# Shaping a Nanobody Against a Signal Peptidase

The surface covered by this nanobody consisted mostly of loops, with a few strand residues, on an S26 family signal peptidase from Ferrimicrobium sp. All structures and binding effects described here were predicted by computation, and none was measured experimentally.

Target sequence: MRRRARLALSLPSLVMASGALAWAMVQRYEVVGDSMCPTLTHGDRLLVLKWRWVPVGRILVLQDSHSDDPFIKRLVRRSHSSIWVEGDNSLGSTDSRQLGWFSNKSVVGWAIYRYYPSSRAGSLIGE

Starting nanobody sequence: DVQLVESGGGLVQPGGSLRLSCAASESNLSGYAVAWYRQGPGEQRELVAVITPSDSTKYADSVKGRFTISRDNAKNMVYLLMSNLRPEDTAVYYCNRSPRGPWGQGTQVTVSS

This is the structural model for those sequences.
């Protein structure tokens, strides 16, 4: 009897495939400007998980159709397909307080880790 | 993150001056942005001033020209120099490296004639 399902991947192959997928889901961003001060400062370098369904209170990278440059804000509130985002620096942030609701489709991802500078490196999940 | 300790508040007459201090007991403030916040009676906590690691500063419109945020890395301190104080500056003042906390007890500033 010959039963040939697709072979399960070996453990080393599964590890390598998982690593490649994780790499494809993560992108690096650099903070420009001070809209997220004091939490993030100009020149901070971040790992961003490209995932749209992010918990309220987390730091998002966004891109809307009117700008070539992505921007970084905190998710304050979500309503159906819309998000309300604010910079931590209310003194230097143009955000939902001026512009209103953004589409959830504007979300590029979730900033999960600051990897530079090394003196302030760490997880952003608790931030 | 580390709770910071505020000091230097007190009772002062309108037009007076105070210098608030912000210290970290177990952490270095150099290399971090630090912000001062205040919360008046029945009000939400509001951002007053921020200083970046490169000493760039921003101020709320209500305090521009009267308040100065500064940093002394050798002493591991951040300061808020408040001049020409007004009754509406009466609040508990907090410093922090994150608006999500943890928050210290703050330092009370009371401006009253």
């Amino acid at each position: 009897m010959r039963r040939r399902a697709r072979l399960a991947l070996s453990l080393p192959s599964l590890v390598m495939a998982s690593g490649a997928l994780a790499w494809a889901m993560v992108q690096r961003y650099e903070v420009v400007g001070d809209s997220m001060c004091p939490t993030l400062t100009h020149g901070d370098r971040l790992l961003v998980l490209k995932w749209r369904w992010v918990p309220v209170g987390r730091i998002l990278v966004l891109q809307d159709s009117h700008s070539d440059d992505p921007f970084i804000k905190r998710l304050v509130r979500r309503s159906h397909s819309s998000i309300w985002v604010e910079g931590d620096n209310s003194l230097g942030s143009t955000d939902s307080r001026q512009l209103g609701w953004f589409s959830n489709k504007s979300v590029v991802g979730w900033a999960i880790y600051r990897y530079y500078p090394s003196s302030r490196a760490g997880s952003l999940i608790g931030e | 993150d580390v709770q910071l300790v505020e000091s230097g508040g007190g009772l002062v007459q309108p037009g007076g001056s105070l210098r608030l201090s912000c210290a970290a007991s177990e952490s270095n403030l150099s290399g971090y942005a630090v912000a001062w916040y205040r919360q008046g009676p029945g009000e939400q906590r509001e951002l007053v001033a921020v200083i970046t690691p490169s000493d760039s500063t921003k101020y709320a419109d209500s305090v521009k020209g009267r308040f100065t945020i500064s940093r002394d890395n050798a002493k591991n301190m951040v300061y808020l120099l408040m001049s020409n104080l007004r009754p509406e500056d009466t609040a508990v003042y907090y410093c922090n490296r994150s608006p999500r906390g943890p928050w210290g007890q703050g330092t009370q500033v009371t401006v009253s004639s």

Residues are numbered sequentially along each chain, not by an antibody scheme. Every mutation was in the binder, and each variant was compared with the baseline, the best design up to that point.

## 1. A33L, Y59F, P99A

Ala33 in CDR1 rested on target Pro38, Tyr59 in CDR2 grazed target Leu91, and Pro99 in CDR3 lay against target Asp88. The variant was predicted to be strongly deleterious. No reliable pose emerged; leucine may have crowded Pro38, but its effect was not isolated.

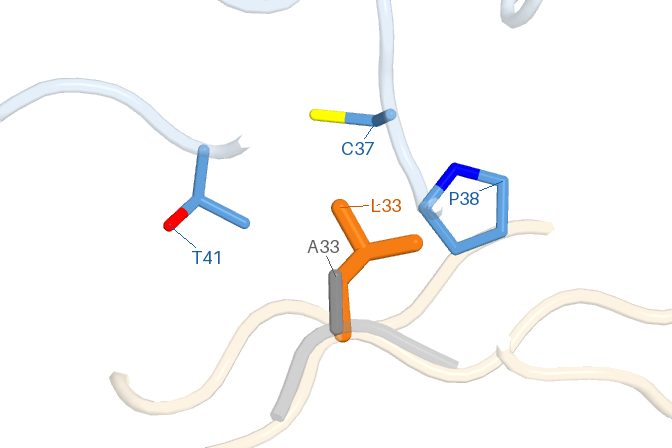
A33L near target Cys37, Pro38 and Thr41, with the old side chain gray, the new one orange and target residues blue. Only one of the repeated predictions is pictured each time, with dashes for its possible hydrogen bonds; a bond that most other predictions lack is treated as absent in the text.

## 2. G31S, T52S, R100F

The Gly31 backbone hydrogen-bonded to target Arg120, while Thr52 brushed target Asp34 and Cys37. Arg100 in CDR3 hydrogen-bonded to the target backbone at Gly57 and Glu127. Predicted affinity was much lower after these mutations. The binding geometry was uncertain, but a phenylalanine side chain cannot supply arginine's hydrogen bonds.

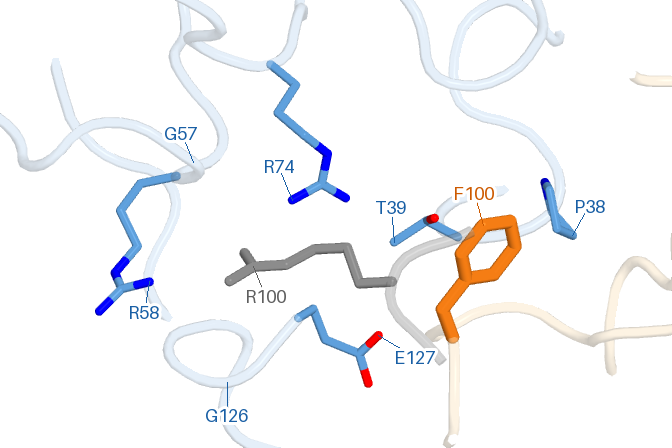
R100F overlaid on the baseline pose, near target Gly57, Arg74 and Glu127.

## 3. R97L, S98Y, R100Y

In CDR3, Arg97 and Ser98 lightly touched target Pro38 and Thr39, while Arg100 lay against target Arg74 and Glu127. The mutations were predicted to destabilize the complex greatly. No dependable contacts could be assigned, and two aromatic rings may have been too bulky for this loop.

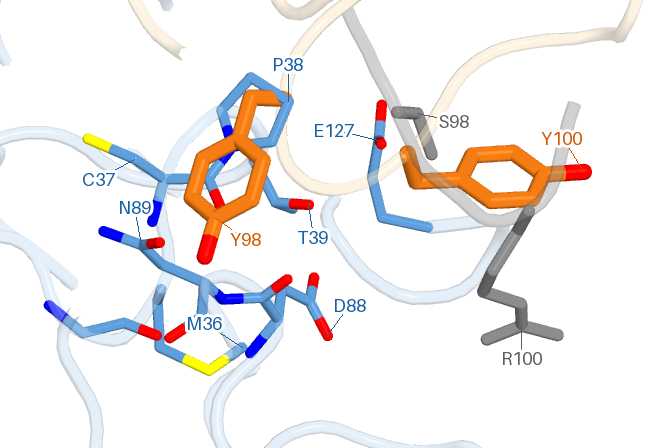
R100Y and S98Y overlaid on the baseline pose, near target Pro38, Asp88 and Glu127.

## 4. N96F, R97V, R100Q

Asn96 and Arg97 skimmed target Pro38, and Arg100 held the target backbone. This combination was predicted to be deleterious. It gave no convincing pose, possibly because glutamine, although a hydrogen-bond donor, lacks arginine's reach.

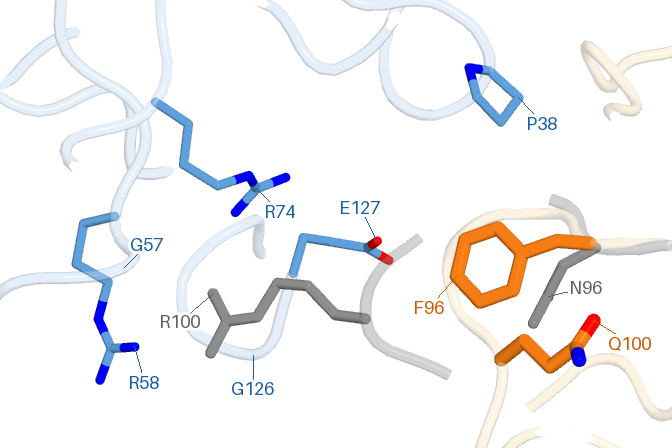
R100Q and N96F overlaid on the baseline pose, near target Pro38, Gly57 and Glu127.

## 5. Y32W, S56N, N96I

Tyr32 in CDR1 packed against target Arg120, while Ser56 and Asn96 grazed target Asp34 and Pro38, respectively. The predicted effect was neutral, so the baseline stayed. Trp32 kept the packing, suggesting that either aromatic ring suited the arginine. Asn56 had no stable contact and Ile96 remained peripheral, while new hydrogen bonds from binder Ser98 and Arg100 brought no net gain.

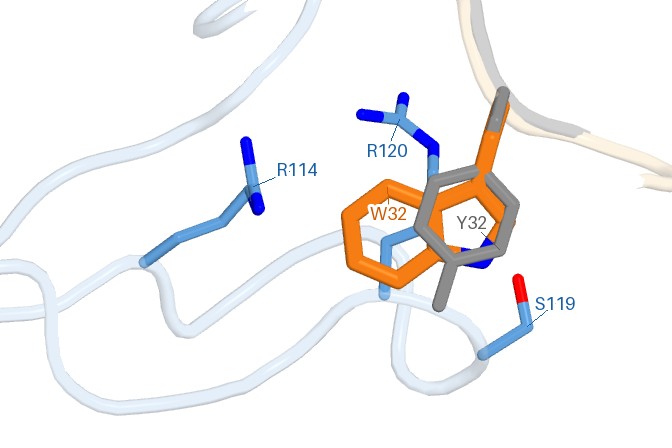
Y32W near target Arg114, Ser119 and Arg120.

## 6. R100H

Arg100 bonded to the target backbone despite lying near the like charge of target Arg74. Replacing it alone made predicted affinity much lower and left no reliable pose. Histidine was probably too short to preserve those bonds, and losing them may also have hurt variants 2 to 4.

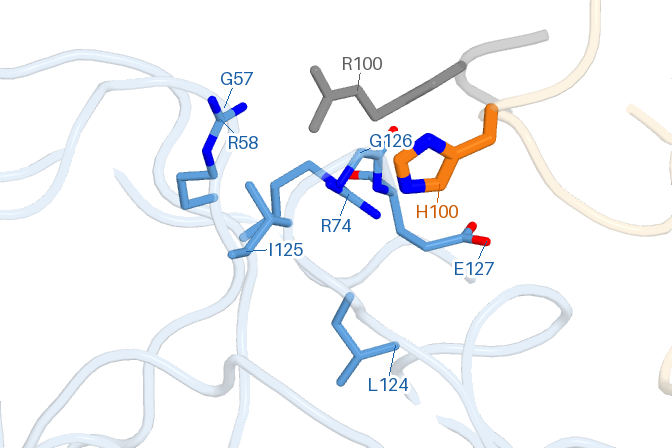
R100H overlaid on the baseline pose, near target Gly57, Arg74 and Glu127.

## 7. Y32R, P53L, S98D

Tyr32 lay on target Arg120, Pro53 in CDR2 lay on target Thr41, and Ser98 just reached target Glu127. The set was predicted to be highly deleterious. Although the pose was unresolved, repulsion was plausible, between Arg32 and target Arg120 and between Asp98 and target Glu127.

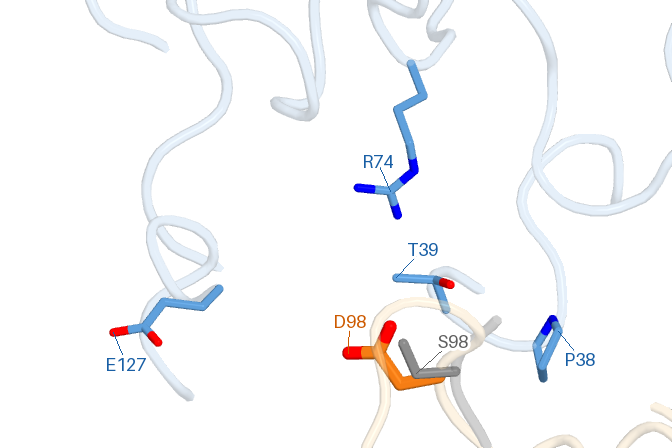
S98D near target Pro38, Thr39, Arg74 and Glu127.

## 8. R97V

Arg97 made only glancing contact with target Pro38 and Thr39. Valine was predicted to stabilize the complex, and R97V entered the baseline. Val97 remained marginal, but binder Ala33 gained packing on target Cys37, and binder Ser98 hydrogen-bonded to target Glu127. The benefit was probably indirect, with the compact, branched residue helping to position its neighbors. In variant 4, the accompanying mutations had apparently masked it.

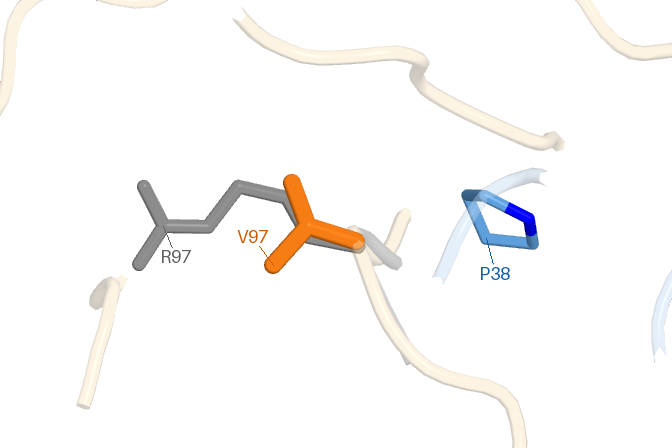
R97V near target Pro38.

## 9. P53Q

Pro53 sat against target Thr41. Predicted affinity was essentially unchanged with glutamine, and proline was retained. Gln53 kept the packing and hydrogen-bonded to target Thr41, Arg120 and the His42 backbone. The cost of desolvating and ordering a flexible side chain may have offset these bonds.

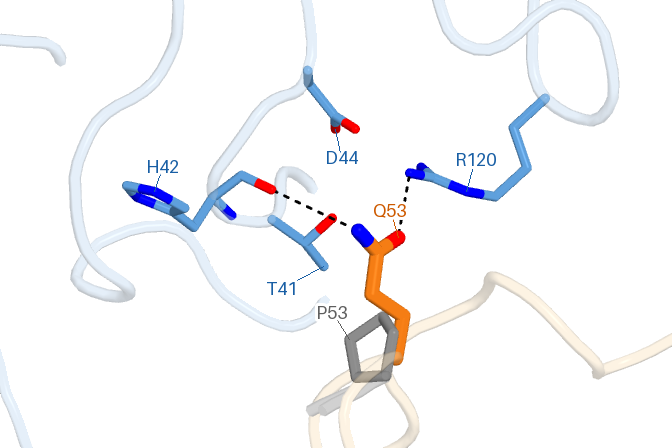
P53Q near target Thr41, His42 and Arg120.

## 10. T52S, S56R, V97R

Thr52 brushed target Asp34 and Cys37, Ser56 now had no steady partner, and Val97 grazed target Pro38 and Thr39. Together the mutations were predicted to destabilize the complex. Arg56 formed a salt bridge with target Asp34, while Ser52 lost contact. Undoing R97V probably outweighed any gain from the bridge.

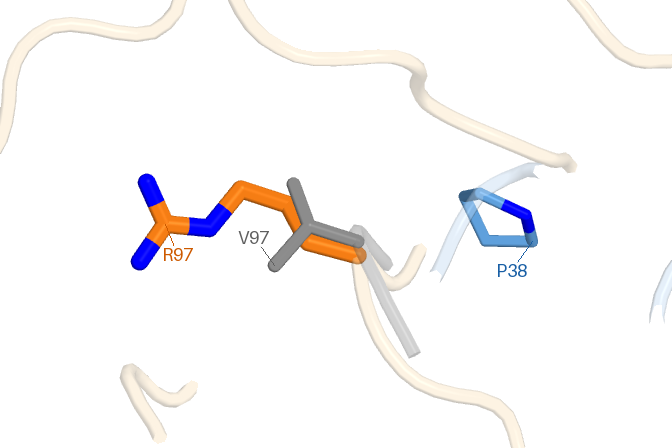
V97R near target Pro38.

## 11. K58Y, Y59N

In CDR2, Lys58 packed against target Leu91, which Tyr59 only skimmed. The pair was predicted to be strongly beneficial and was carried forward. Tyr58 hydrogen-bonded to target Asp34 and packed against that residue, Leu91 and Gly92, whereas Asn59 stayed peripheral. A broad ring with a polar tip plausibly suited this mixed surface, although neither mutation was tested alone.

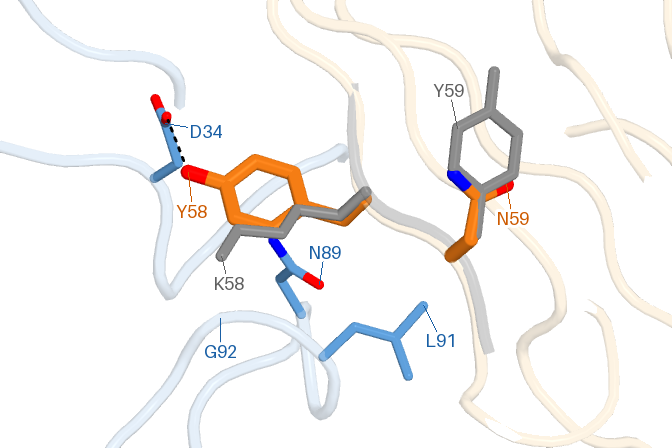
K58Y and Y59N near target Asp34, Leu91 and Gly92.

## 12. Y58Q, V97R

Tyr58 spanned target Asp34, Leu91 and Gly92, while Val97 lightly touched target Pro38 and Thr39. This variant had far lower predicted affinity. Gln58 offered only a hydrogen bond to target Asn89, and binder Val50 replaced Ala33 against target Cys37. Losing the ring and restoring Arg97 probably both contributed.

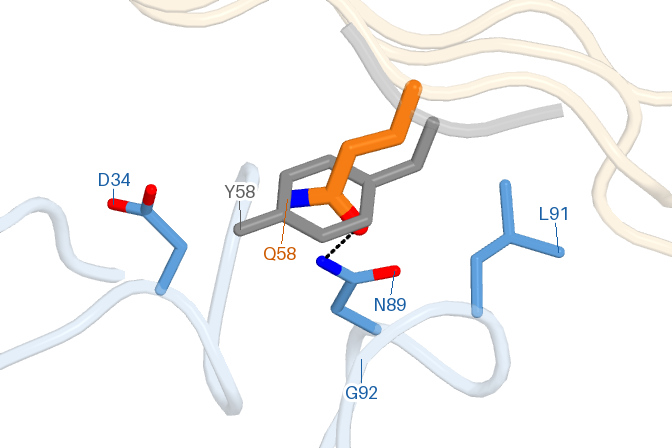
Y58Q near target Asp34, Asn89 and Leu91.

## 13. V50I, P53A, S98D

Val50 in CDR2 grazed target Cys37 and Asn89, Pro53 rested on target Thr41, and Ser98 hydrogen-bonded to target Glu127. A large destabilization was predicted. Ile50 packed more closely, but Ala53 scarcely reached Thr41, and Asp98 placed a negative charge beside Glu127. Repulsion and lost packing were the likely costs.

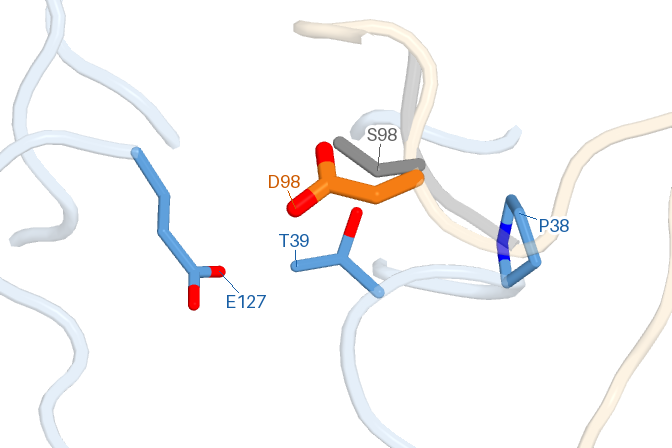
S98D near target Pro38, Thr39 and Glu127.

## 14. N28T, G31E, P99V

Asn28 in CDR1 had no lasting contact, the Gly31 backbone bonded to target Arg120, and Pro99 lay against target Pro38 and Asp88. Predicted affinity was higher, and all three mutations joined the baseline. Glu31 kept the backbone bond and added a hydrogen bond to target Ser119. Val99 packed against Asp88, Thr28 stayed unengaged, and binder framework Ala60 gained packing on target Leu91. The added contacts may have helped, but no single mutation could be credited.

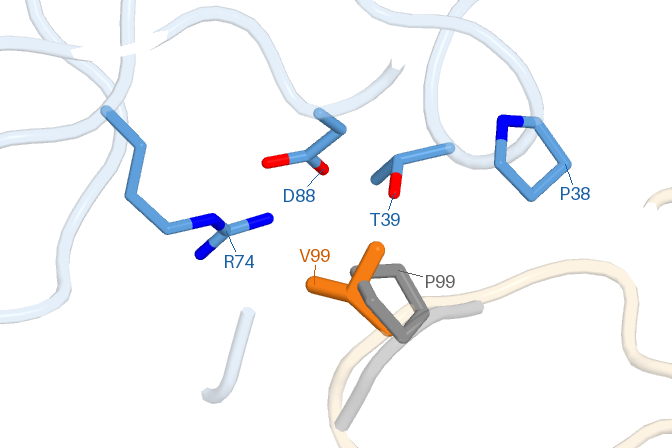
P99V near target Pro38, Thr39 and Asp88.

## 15. Y32G, V34S, S98T

Tyr32 leaned on target Arg120 and Val34 skimmed target Pro38. Ser98 now only brushed target Pro38, Thr39 and Glu127. The variant was predicted to be deleterious. Gly32 barely reached target Thr41 and Arg120, while Ser34 and Thr98 kept the same light contacts, which pointed toward the missing ring.

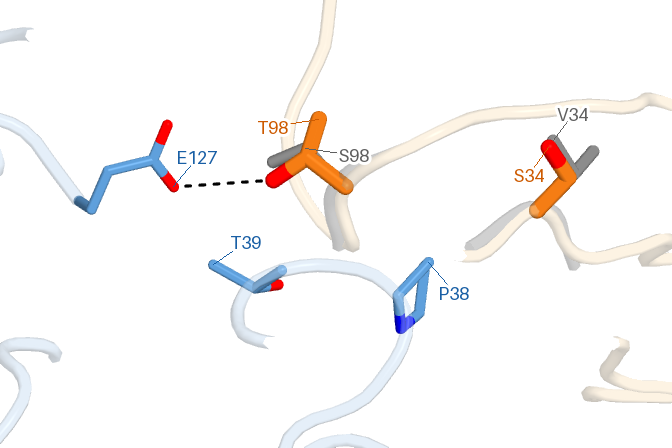
S98T and V34S near target Pro38, Thr39 and Glu127.

## 16. Y32K, N96S, S98N

Tyr32 packed against target Arg120, while Asn96 and Ser98 lay at the edge of target Pro38. These mutations lowered predicted affinity. Asn98 hydrogen-bonded to target Glu127, but binder Arg100 lost its packing there, and Lys32 hardly touched Arg120. A cationic chain was probably a poor substitute for a ring beside arginine.

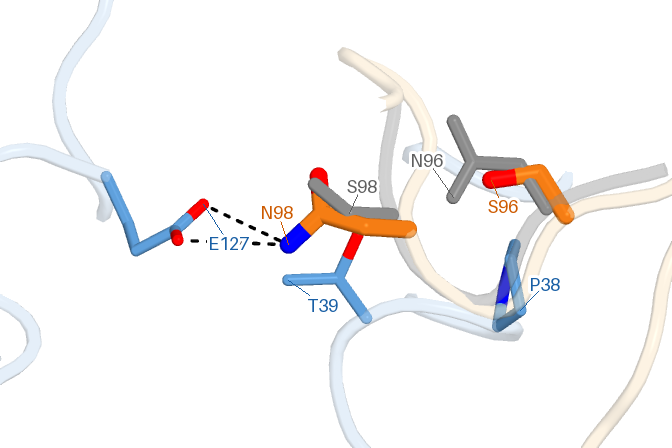
S98N and N96S near target Pro38, Thr39 and Glu127.

## 17. E31Q, N59L

Glu31 hydrogen-bonded to target Ser119 and Arg120, and Asn59 grazed target Leu91. The pair was predicted to be neutral and was not adopted. Gln31 preserved both bonds, suggesting that the charge was dispensable. Leu59 remained peripheral, and binder Ala60 lost its packing on Leu91.

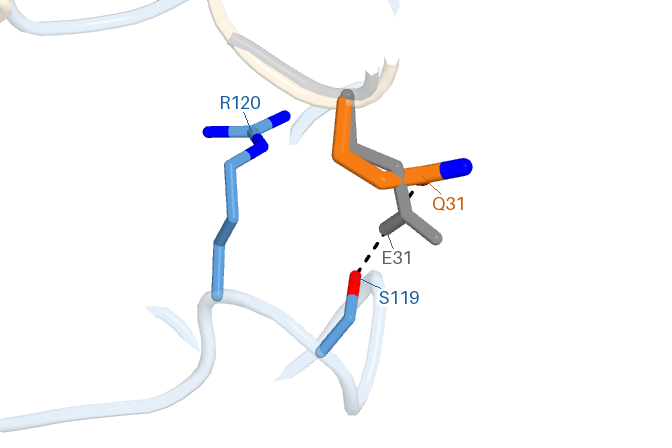
E31Q near target Ser119 and Arg120.

## The resulting design

The best design was variant 14, which carried N28T, G31E, K58Y, Y59N, R97V and P99V. Its predicted affinity was much higher than that of the starting nanobody, and its interface was modelled with confidence.

Final sequence: DVQLVESGGGLVQPGGSLRLSCAASESTLSEYAVAWYRQGPGEQRELVAVITPSDSTYNADSVKGRFTISRDNAKNMVYLLMSNLRPEDTAVYYCNVSVRGPWGQGTQVTVSS

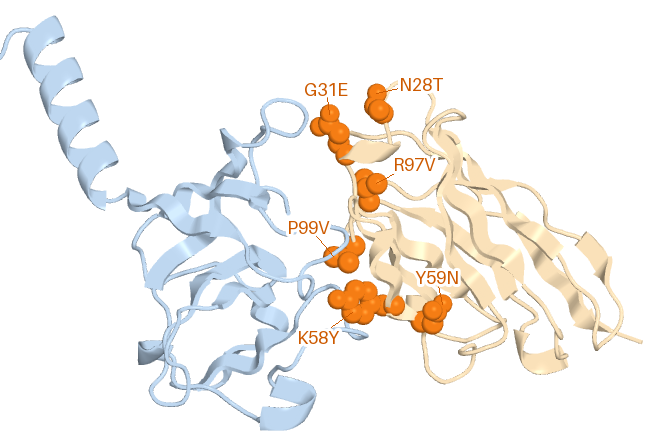
The whole final complex, with the target pale blue, the binder pale orange and side chains that differ from the start as orange spheres.

## What this target wants from a binder

The predictions favored arginine at binder position 100, which in the final model bonded to the target backbone at Gly57 and Gly126. They also favored tyrosine at 58 across target Asp34, Leu91 and Gly92, an aromatic ring at 32 against target Arg120, and valine over arginine at 97. Either glutamate or glutamine at 31 could reach target Ser119. Compact nonpolar residues completed the interface: binder Ala33 and Ala35 on target Pro38, Leu47 and Ala60 on target Leu91, Pro53 on target Thr41, and Val99 on target Asp88.

The predictions argued against replacing Arg100. On the weaker evidence of combined mutations, they also disfavored removing the rings at 32 or 58 and placing aspartate at 98 beside target Glu127. An added hydrogen bond or salt bridge did not guarantee higher predicted affinity.